Antibody variants against a Burkholderiales protein-tyrosine-phosphatase

Target, a protein-tyrosine-phosphatase from Burkholderiales: MTSILTLCLGNICRSPLAQVVLARQLLGHSVSSAGLSAMVGYGADPLSIEVAQAHGLDLRGHRAQQVTLPLCQQADLILVMEETQRPWLEQRFPIVRGKVFRIGHYGGFDVEDPYGKSFEEFERAYAAIVQGAADWVERIHKL

Starting antibody Fv, numbered sequentially along each chain: VH: QVQLVQSGAEVKKPGASVKVSCKAFGYTFDWHLLHWVRQAPGQGLEWVGWIAPDDGETNYAQKFQGRVTMTRDTSISTAYMELSRLRSDDTAVYYCARIHSDAGRSTIWGQGTMVTVSS VL: DIQMTQSPSSVSASVGDRVTIACRASESVFRFFNWYQQRPGKAPQLLIYAASNLASGVPSRFSGSGSGTDFTLTINSLQPEDFATYYCQQLFGGTQTFGGGTKLEIK

In silico complex, binder last:
Amino acid sequence: MTSILTLCLGNICRSPLAQVVLARQLLGHSVSSAGLSAMVGYGADPLSIEVAQAHGLDLRGHRAQQVTLPLCQQADLILVMEETQRPWLEQRFPIVRGKVFRIGHYGGFDVEDPYGKSFEEFERAYAAIVQGAADWVERIHKL
Amino acid sequence: QVQLVQSGAEVKKPGASVKVSCKAFGYTFDWHLLHWVRQAPGQGLEWVGWIAPDDGETNYAQKFQGRVTMTRDTSISTAYMELSRLRSDDTAVYYCARIHSDAGRSTIWGQGTMVTVSS
Amino acid sequence: DIQMTQSPSSVSASVGDRVTIACRASESVFRFFNWYQQRPGKAPQLLIYAASNLASGVPSRFSGSGSGTDFTLTINSLQPEDFATYYCQQLFGGTQTFGGGTKLEIK
């Protein structure tokens, strides 16, 4: 069993999507999400709910949470959306060094923040998350 | 129609407590944070905190920590804010609101509850 | 704590004028930033969300711009109903703070 934590900035657009995409493919594993500076307690962005729903995933129960040391310690793997978020997290919690990677690590890409943008931007973020998640699922199953 | 309806005006003495209610209509109460924001006469907006109705989790502004308690009763879609050890500078209109980062969605504000603290 | 500094504190203007209101955050709030309008005796209403998006039913004469620390609300061709107080708000980092407000008065 692998414990995975997905992170983005606000925990309303990207990391909740990544959480449910990964959880569907990793039955028997733990997947949670948080924000580097979260909109604590807020639900997922409506356009994230919409794009998830269009792909058979339900984000309506999501509430944003702030990343904490306990959450980081509990995670075996931490997936960030953008390369710049990794040093931000590692500086705040040095104990996570070595287990923080970009969700797009194997494809060499960031998932850009769609907050406040069009549904097309949310679809683009979803597609990138799916690609990154697929690469990580393959690696996790070999563990 | 989505709306928030608050309890009536209160007049209190210093040192007392006040409990303001906020009843939600027209949306799923459990799915959205409910915020409390106050406004002293002639002054700006001041965030007091929020409550998550599904599990009762709260987050209070530092200024109010230790004096405010937010609760809810999901069976009647109602939130409560109690402020204790009142002082004259707590005189304000207290709003409940569904404040949202929801792209393209509106916020919903209650009508406000005037709380007057005077000897 | 993220401080929100709003300027000016008041503006006198005439119907038809263009008005610009500024808000500065003490640290980056990215686009987690709203504008509200409050008419006398009324609750505030959302005007702009995510720095630049009009809320439902808000006239196109309102616009918002900025990201990070510096944000601007612009009202083109003021109407009589626009004389109100305007507040900025940050939603970054779990706690929320409002600017001090800008009262827009008829000249």

All structures and binding outcomes here are predicted by a model, and none was measured.

1. What happens if VL Gly93 changes to Tyr and VL Gln96 to Val? In the starting design, our first parent, the glycine grazes target Ser37 and Ala38, and the glutamine hydrogen-bonds to target Tyr42. By the model, this mutant is far less likely to bind, so the parent stays. It cannot be placed reliably on the target, leaving its contacts unknown. Valine lacks a polar side chain and tyrosine may crowd the loop, but neither can be singled out.

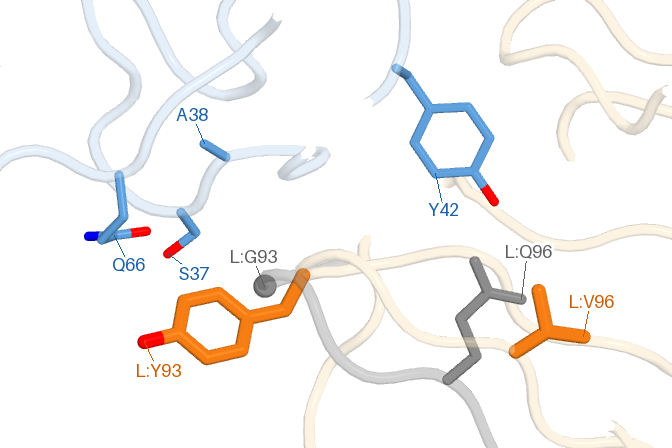
VL Gly93 to Tyr and VL Gln96 to Val near target Ser37, Ala38 and Tyr42, with old side chains gray, new ones orange and target residues blue. Throughout, dashed lines are the polar contacts of just the one model drawn; the description keeps to bonds found in a majority of the models.

2. How about VH Ile99 to Tyr with VL Gly94 to Asp? The isoleucine just reaches target Tyr42, while the glycine shares a backbone hydrogen bond with target Ala38. Predicted binding becomes far less likely, and both substitutions are dropped. The model settles on no dependable arrangement, so contacts cannot explain the loss.

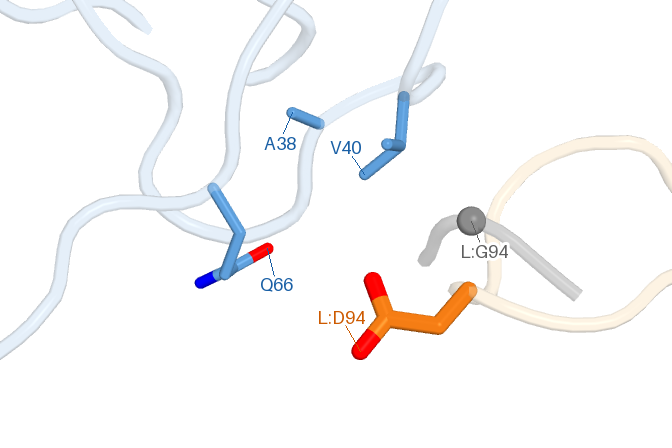
VL Gly94 to Asp, overlaid on the parent's pose, near target Ala38, Val40 and Gln66.

3. What does VL Phe92 to Val do? This ring in CDR-L3 rests against target Leu9 and Ser37. The model finds the mutant far more likely to bind, and it becomes the parent. Valine keeps only the contact with target Ser37, but its neighbors gain: VL Phe30 meets that serine, VL Phe32 meets target Gly10, and VL Gly93 forms a backbone hydrogen bond with target Ala38. The smaller side chain probably lets these loops settle closer to the target.

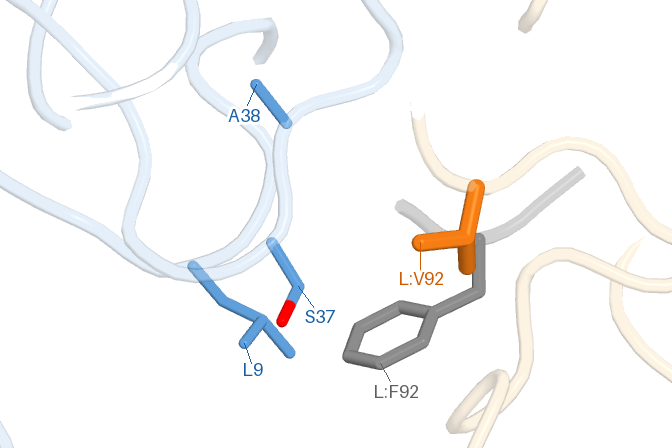
VL Phe92 to Val beside target Leu9, Ser37 and Ala38.

4. How does VL Ala50 to Val fare? The alanine, in CDR-L2, lies against target Tyr115. This mutant is less likely to bind, by the model, and alanine stays. Valine still touches the tyrosine, but VL Arg31 loses its hydrogen bond to that residue's backbone. The added bulk may nudge the target loop out of reach.

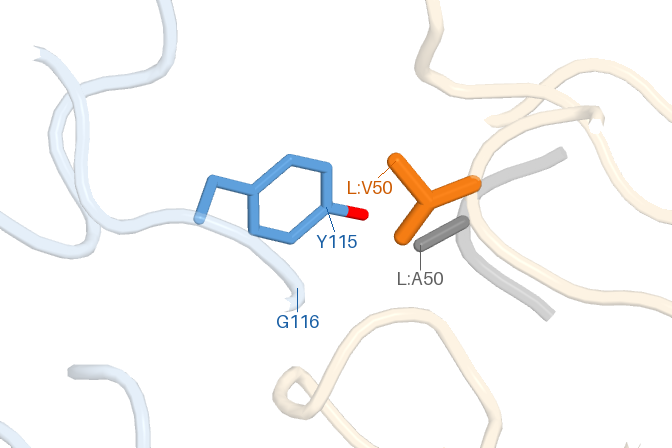
VL Ala50 to Val beside target Tyr115 and Gly116.

5. What follows from VH Asp102 to Tyr together with VL Phe30 to Met? The aspartate in CDR-H3 touches target Pro46, and the phenylalanine in CDR-L1 touches target Leu9, Ser37 and Trp88. The predicted chance of binding is about unchanged, so the parent is kept. Tyrosine spreads over target Ile12, Met39, Ala44, Asp45, Pro46 and Tyr115 and hydrogen-bonds to the backbone of target Gly43. However, methionine misses target Trp88, and VL Gln96 loses its bond to target Tyr42, among other shifts. Gains and losses may cancel.

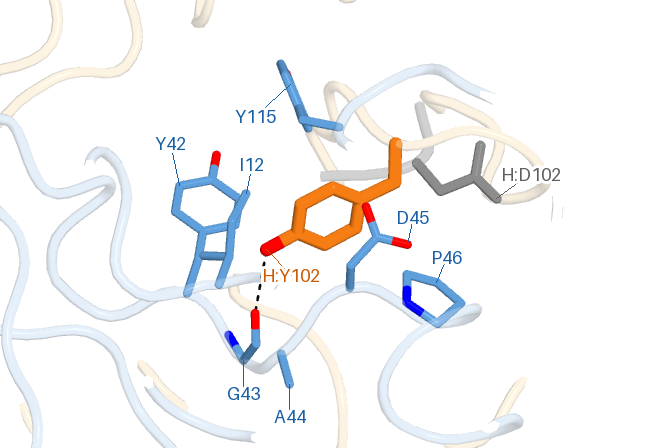
VH Asp102 to Tyr among target Ile12, Gly43, Asp45, Pro46 and Tyr115.

6. What if VH His100 changes to Gly and VH Asp102 to Thr? Both CDR-H3 residues lean on target Pro46, which sits in a helix. Binding is more likely in the model, and the pair is carried forward. Glycine only brushes target Tyr42, while threonine hydrogen-bonds to target Asp45. A neutral hydroxyl plausibly suits that acidic neighbor better than another negative charge, and glycine may ease the loop's fit, though their contributions cannot be separated.

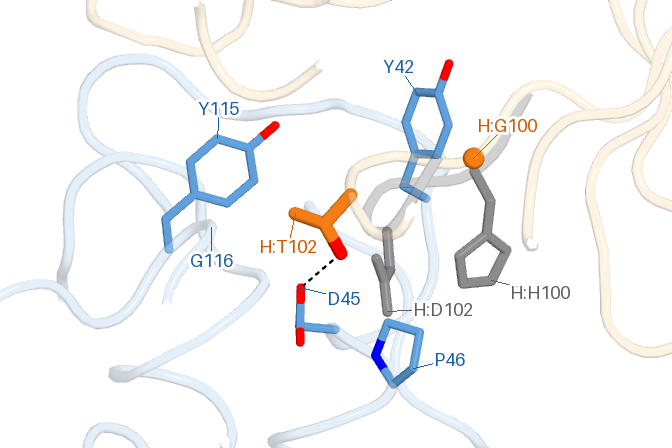
VH His100 to Gly and VH Asp102 to Thr near target Tyr42, Asp45 and Pro46.

7. Does VL Leu91 to Met make a difference? The leucine, in CDR-L3, sits against target Met39. The mutant is predicted to be more likely to bind and takes over as parent. Methionine keeps that contact and also reaches target Tyr42. Its flexible, unbranched chain seems better shaped to span these two largely nonpolar side chains.

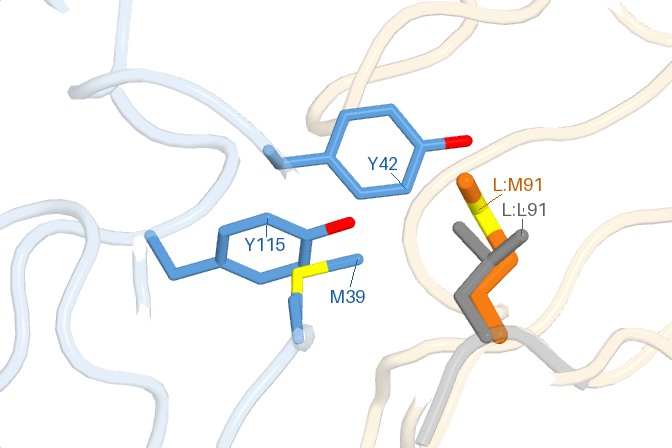
VL Leu91 to Met beside target Met39, Tyr42 and Tyr115.

8. What comes of pairing VH Glu57 to Asp with VH Gly100 to Trp? The glutamate in CDR-H2 forms a salt bridge with target Arg63, and the glycine lightly touches target Tyr42. The model rates binding far less likely, and neither is kept. Aspartate preserves the bridge, tryptophan meets target Pro46, and VH Thr102 reaches target Tyr115, but the backbone of VH Ile99 loses its hydrogen bond to target Tyr42. The large ring may displace CDR-H3, although the shorter acid could also contribute.

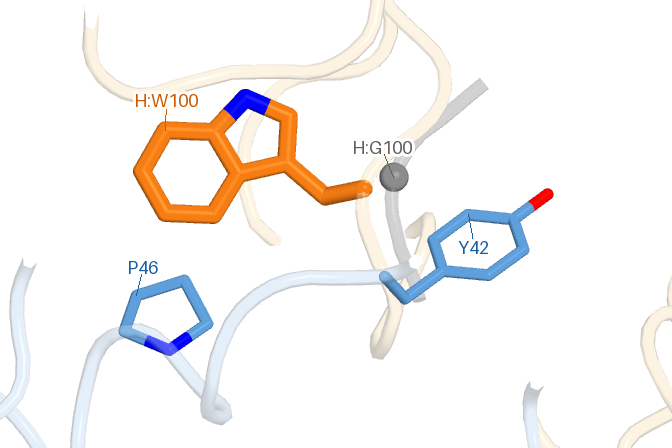
VH Gly100 to Trp near target Tyr42 and Pro46.

9. Where does VH Ser101 to Phe lead? This CDR-H3 serine nestles against target Met39 and Tyr42, and its backbone hydrogen-bonds to target Tyr115. The mutant is far less likely to bind, by the model, so serine remains. The ring adds contacts with target Ile12, Asp45 and Pro46. Yet VH Thr102 loses its bond to target Asp45, and VH Arg105 lets go of target Leu47 and Lys117. Phenylalanine appears to claim space at the expense of the rest of its loop.

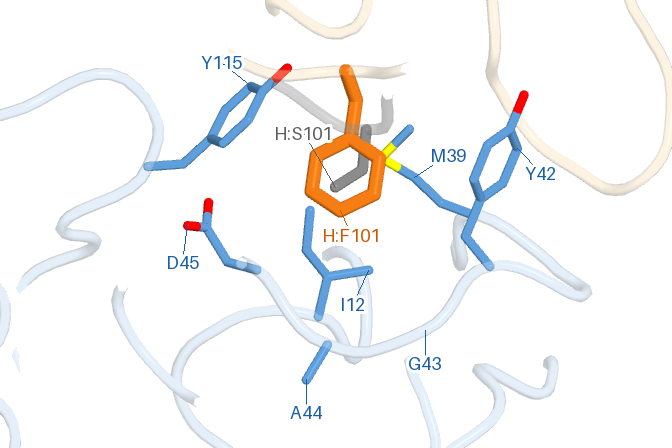
VH Ser101 to Phe among target Ile12, Met39, Tyr42, Asp45 and Tyr115.

10. What is the effect of VH Leu33 to Thr? In CDR-H1, the leucine covers target Gly41 and Tyr42. Modelled binding becomes less likely, and the parent stands. Threonine hydrogen-bonds to the backbone of target Gly41, and nearby VH residues gain contacts, but it no longer touches target Tyr42, which also loses its bond to VH Ile99. Nonpolar support for that tyrosine seems worth more than the new bond.

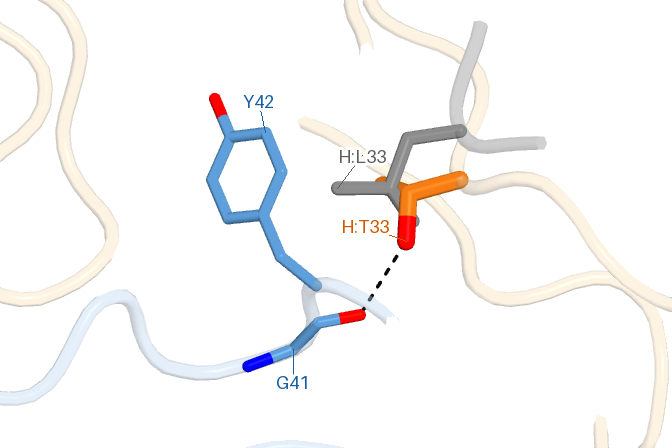
VH Leu33 to Thr beside target Gly41 and Tyr42.

11. How do VH Thr102 to Ser and VL Gln96 to Lys work together? The threonine hydrogen-bonds to target Asp45, and the glutamine to target Tyr42. The pair makes binding less likely in the prediction and is set aside. Serine keeps its bond and touches target Tyr115. Lysine lies along target Tyr42 but bonds to the backbone of target Val40 instead. VH Arg105 also loses target Leu47 and Lys117. Either that loss or the missing bond to target Tyr42 could explain the result.

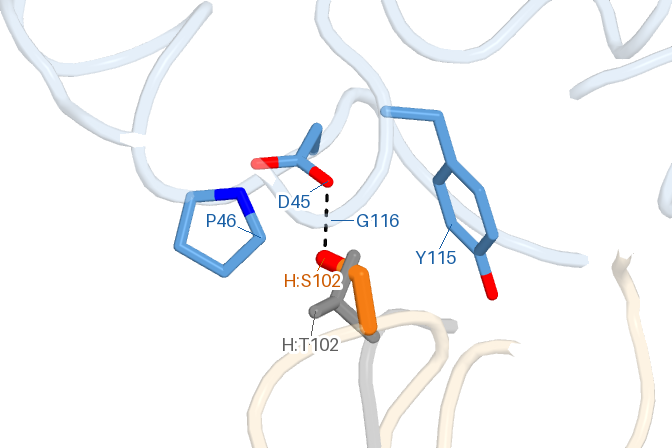
VH Thr102 to Ser near target Asp45, Pro46 and Tyr115.

12. What about VH Ser101 to Ile? The serine, as before, touches target Met39 and Tyr42 and bonds through its backbone to target Tyr115. By the model, this mutant is less likely to bind, and it is not adopted. Isoleucine retains both tyrosine contacts but trades target Met39 for Ile12. Taken with phenylalanine, this suggests a site best suited to a small side chain.

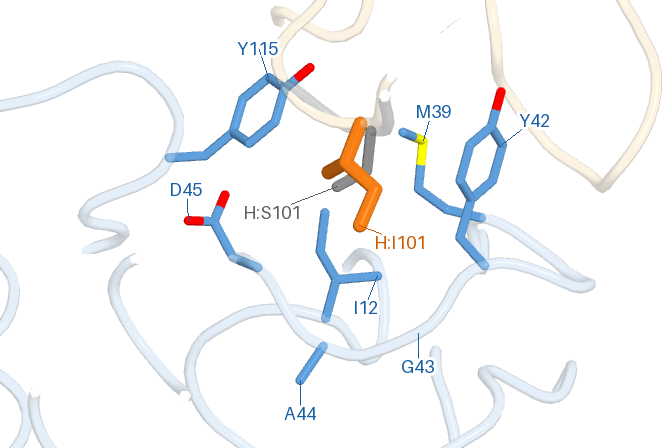
VH Ser101 to Ile among target Ile12, Met39, Tyr42 and Tyr115.

13. What would you expect from VH Trp31 to Asp? This CDR-H1 tryptophan rests on target Arg60. The model finds the mutant about as likely to bind as the parent, which is retained. Aspartate makes no lasting contact, despite carrying the opposite charge to arginine. The tryptophan's contact therefore probably contributes little.

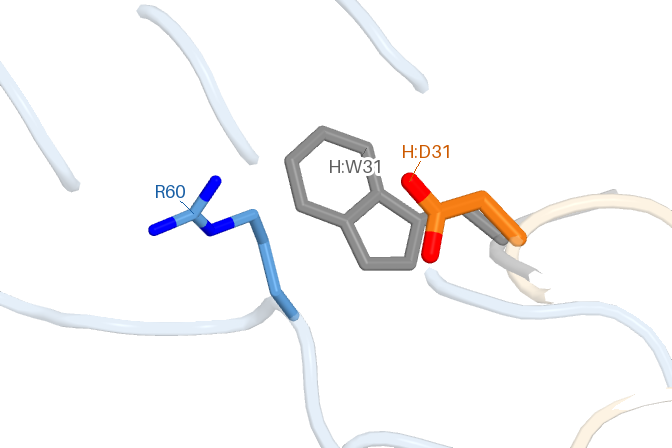
VH Trp31 to Asp near target Arg60.

14. How does the design respond to VH His35 to Tyr? The histidine, in CDR-H1, hydrogen-bonds to target Tyr42. Binding is computed to be far less likely, so histidine stays. The new ring both bonds to and presses against target Tyr42, but VH Ile99 loses its backbone bond to that residue, and VH Ser101 parts from target Met39. The longer side chain probably disturbs the fit of CDR-H3.

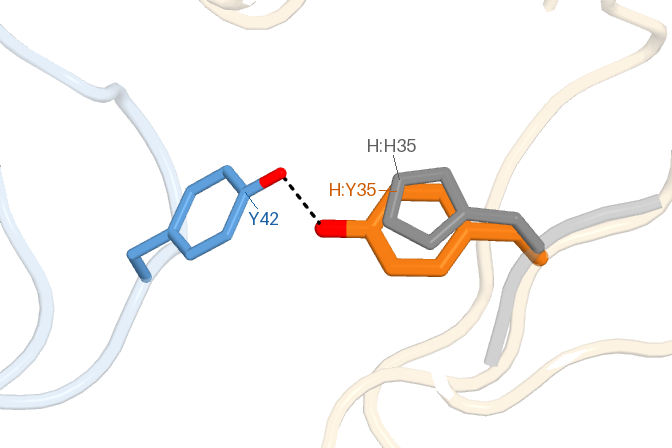
VH His35 to Tyr beside target Tyr42.

15. What results from VH His35 to Ser with VL Gly94 to Trp? In the parent, the histidine bonds to target Tyr42 and the glycine skims target Val40. The mutant is less likely to bind, the model says, and is left behind. Tryptophan lies against target Val40, while serine has no stable partner on the target. The lost hydrogen bond is a plausible cause, but a cost from the tryptophan cannot be excluded.

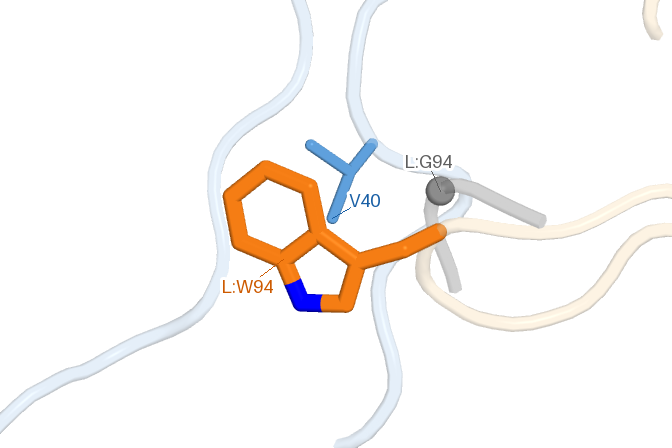
VL Gly94 to Trp beside target Val40.

The best design overall is mutant 7, which is predicted to be far more likely to bind than the start. It carries VH His100 to Gly, VH Asp102 to Thr, VL Leu91 to Met and VL Phe92 to Val.

Its sequence: VH: QVQLVQSGAEVKKPGASVKVSCKAFGYTFDWHLLHWVRQAPGQGLEWVGWIAPDDGETNYAQKFQGRVTMTRDTSISTAYMELSRLRSDDTAVYYCARIGSTAGRSTIWGQGTMVTVSS VL: DIQMTQSPSSVSASVGDRVTIACRASESVFRFFNWYQQRPGKAPQLLIYAASNLASGVPSRFSGSGSGTDFTLTINSLQPEDFATYYCQQMVGGTQTFGGGTKLEIK

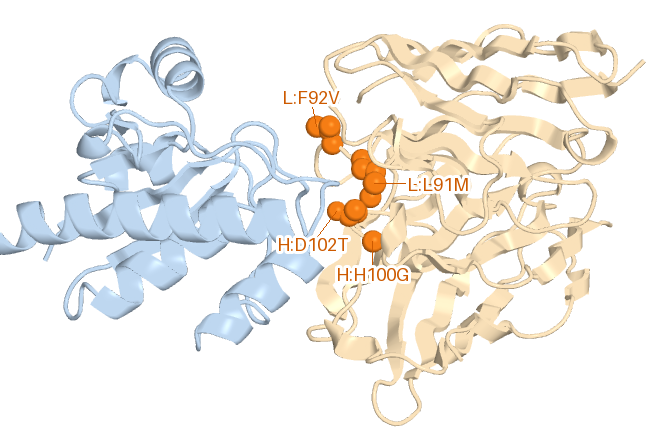
The final complex, with the target pale blue, the antibody pale orange and the side chains that differ from the start as orange spheres.

The predictions favor a binder that surrounds target Tyr42, with hydrogen bonds from VH His35, VL Gln96 and the VH Ile99 backbone, and nonpolar support from VH Leu33 and VL Met91. In the favored design, the acidic VH Asp54, Asp55 and Glu57 pair with target Arg63, while the aromatic VL Phe30 and Phe32 cover the region around target Leu9. In CDR-H3, the model prefers VH Gly100 together with a neutral hydrogen-bonding residue, VH Thr102, facing target Asp45.

The predictions also favor compact side chains at VH Ser101, VL Ala50 and VL Val92. They argue against extra bulk there or at VH His35, and against giving up hydrogen bonds to target Tyr42. Judge each substitution by its neighbors too, since a side chain can gain contacts while costing the surrounding loops theirs.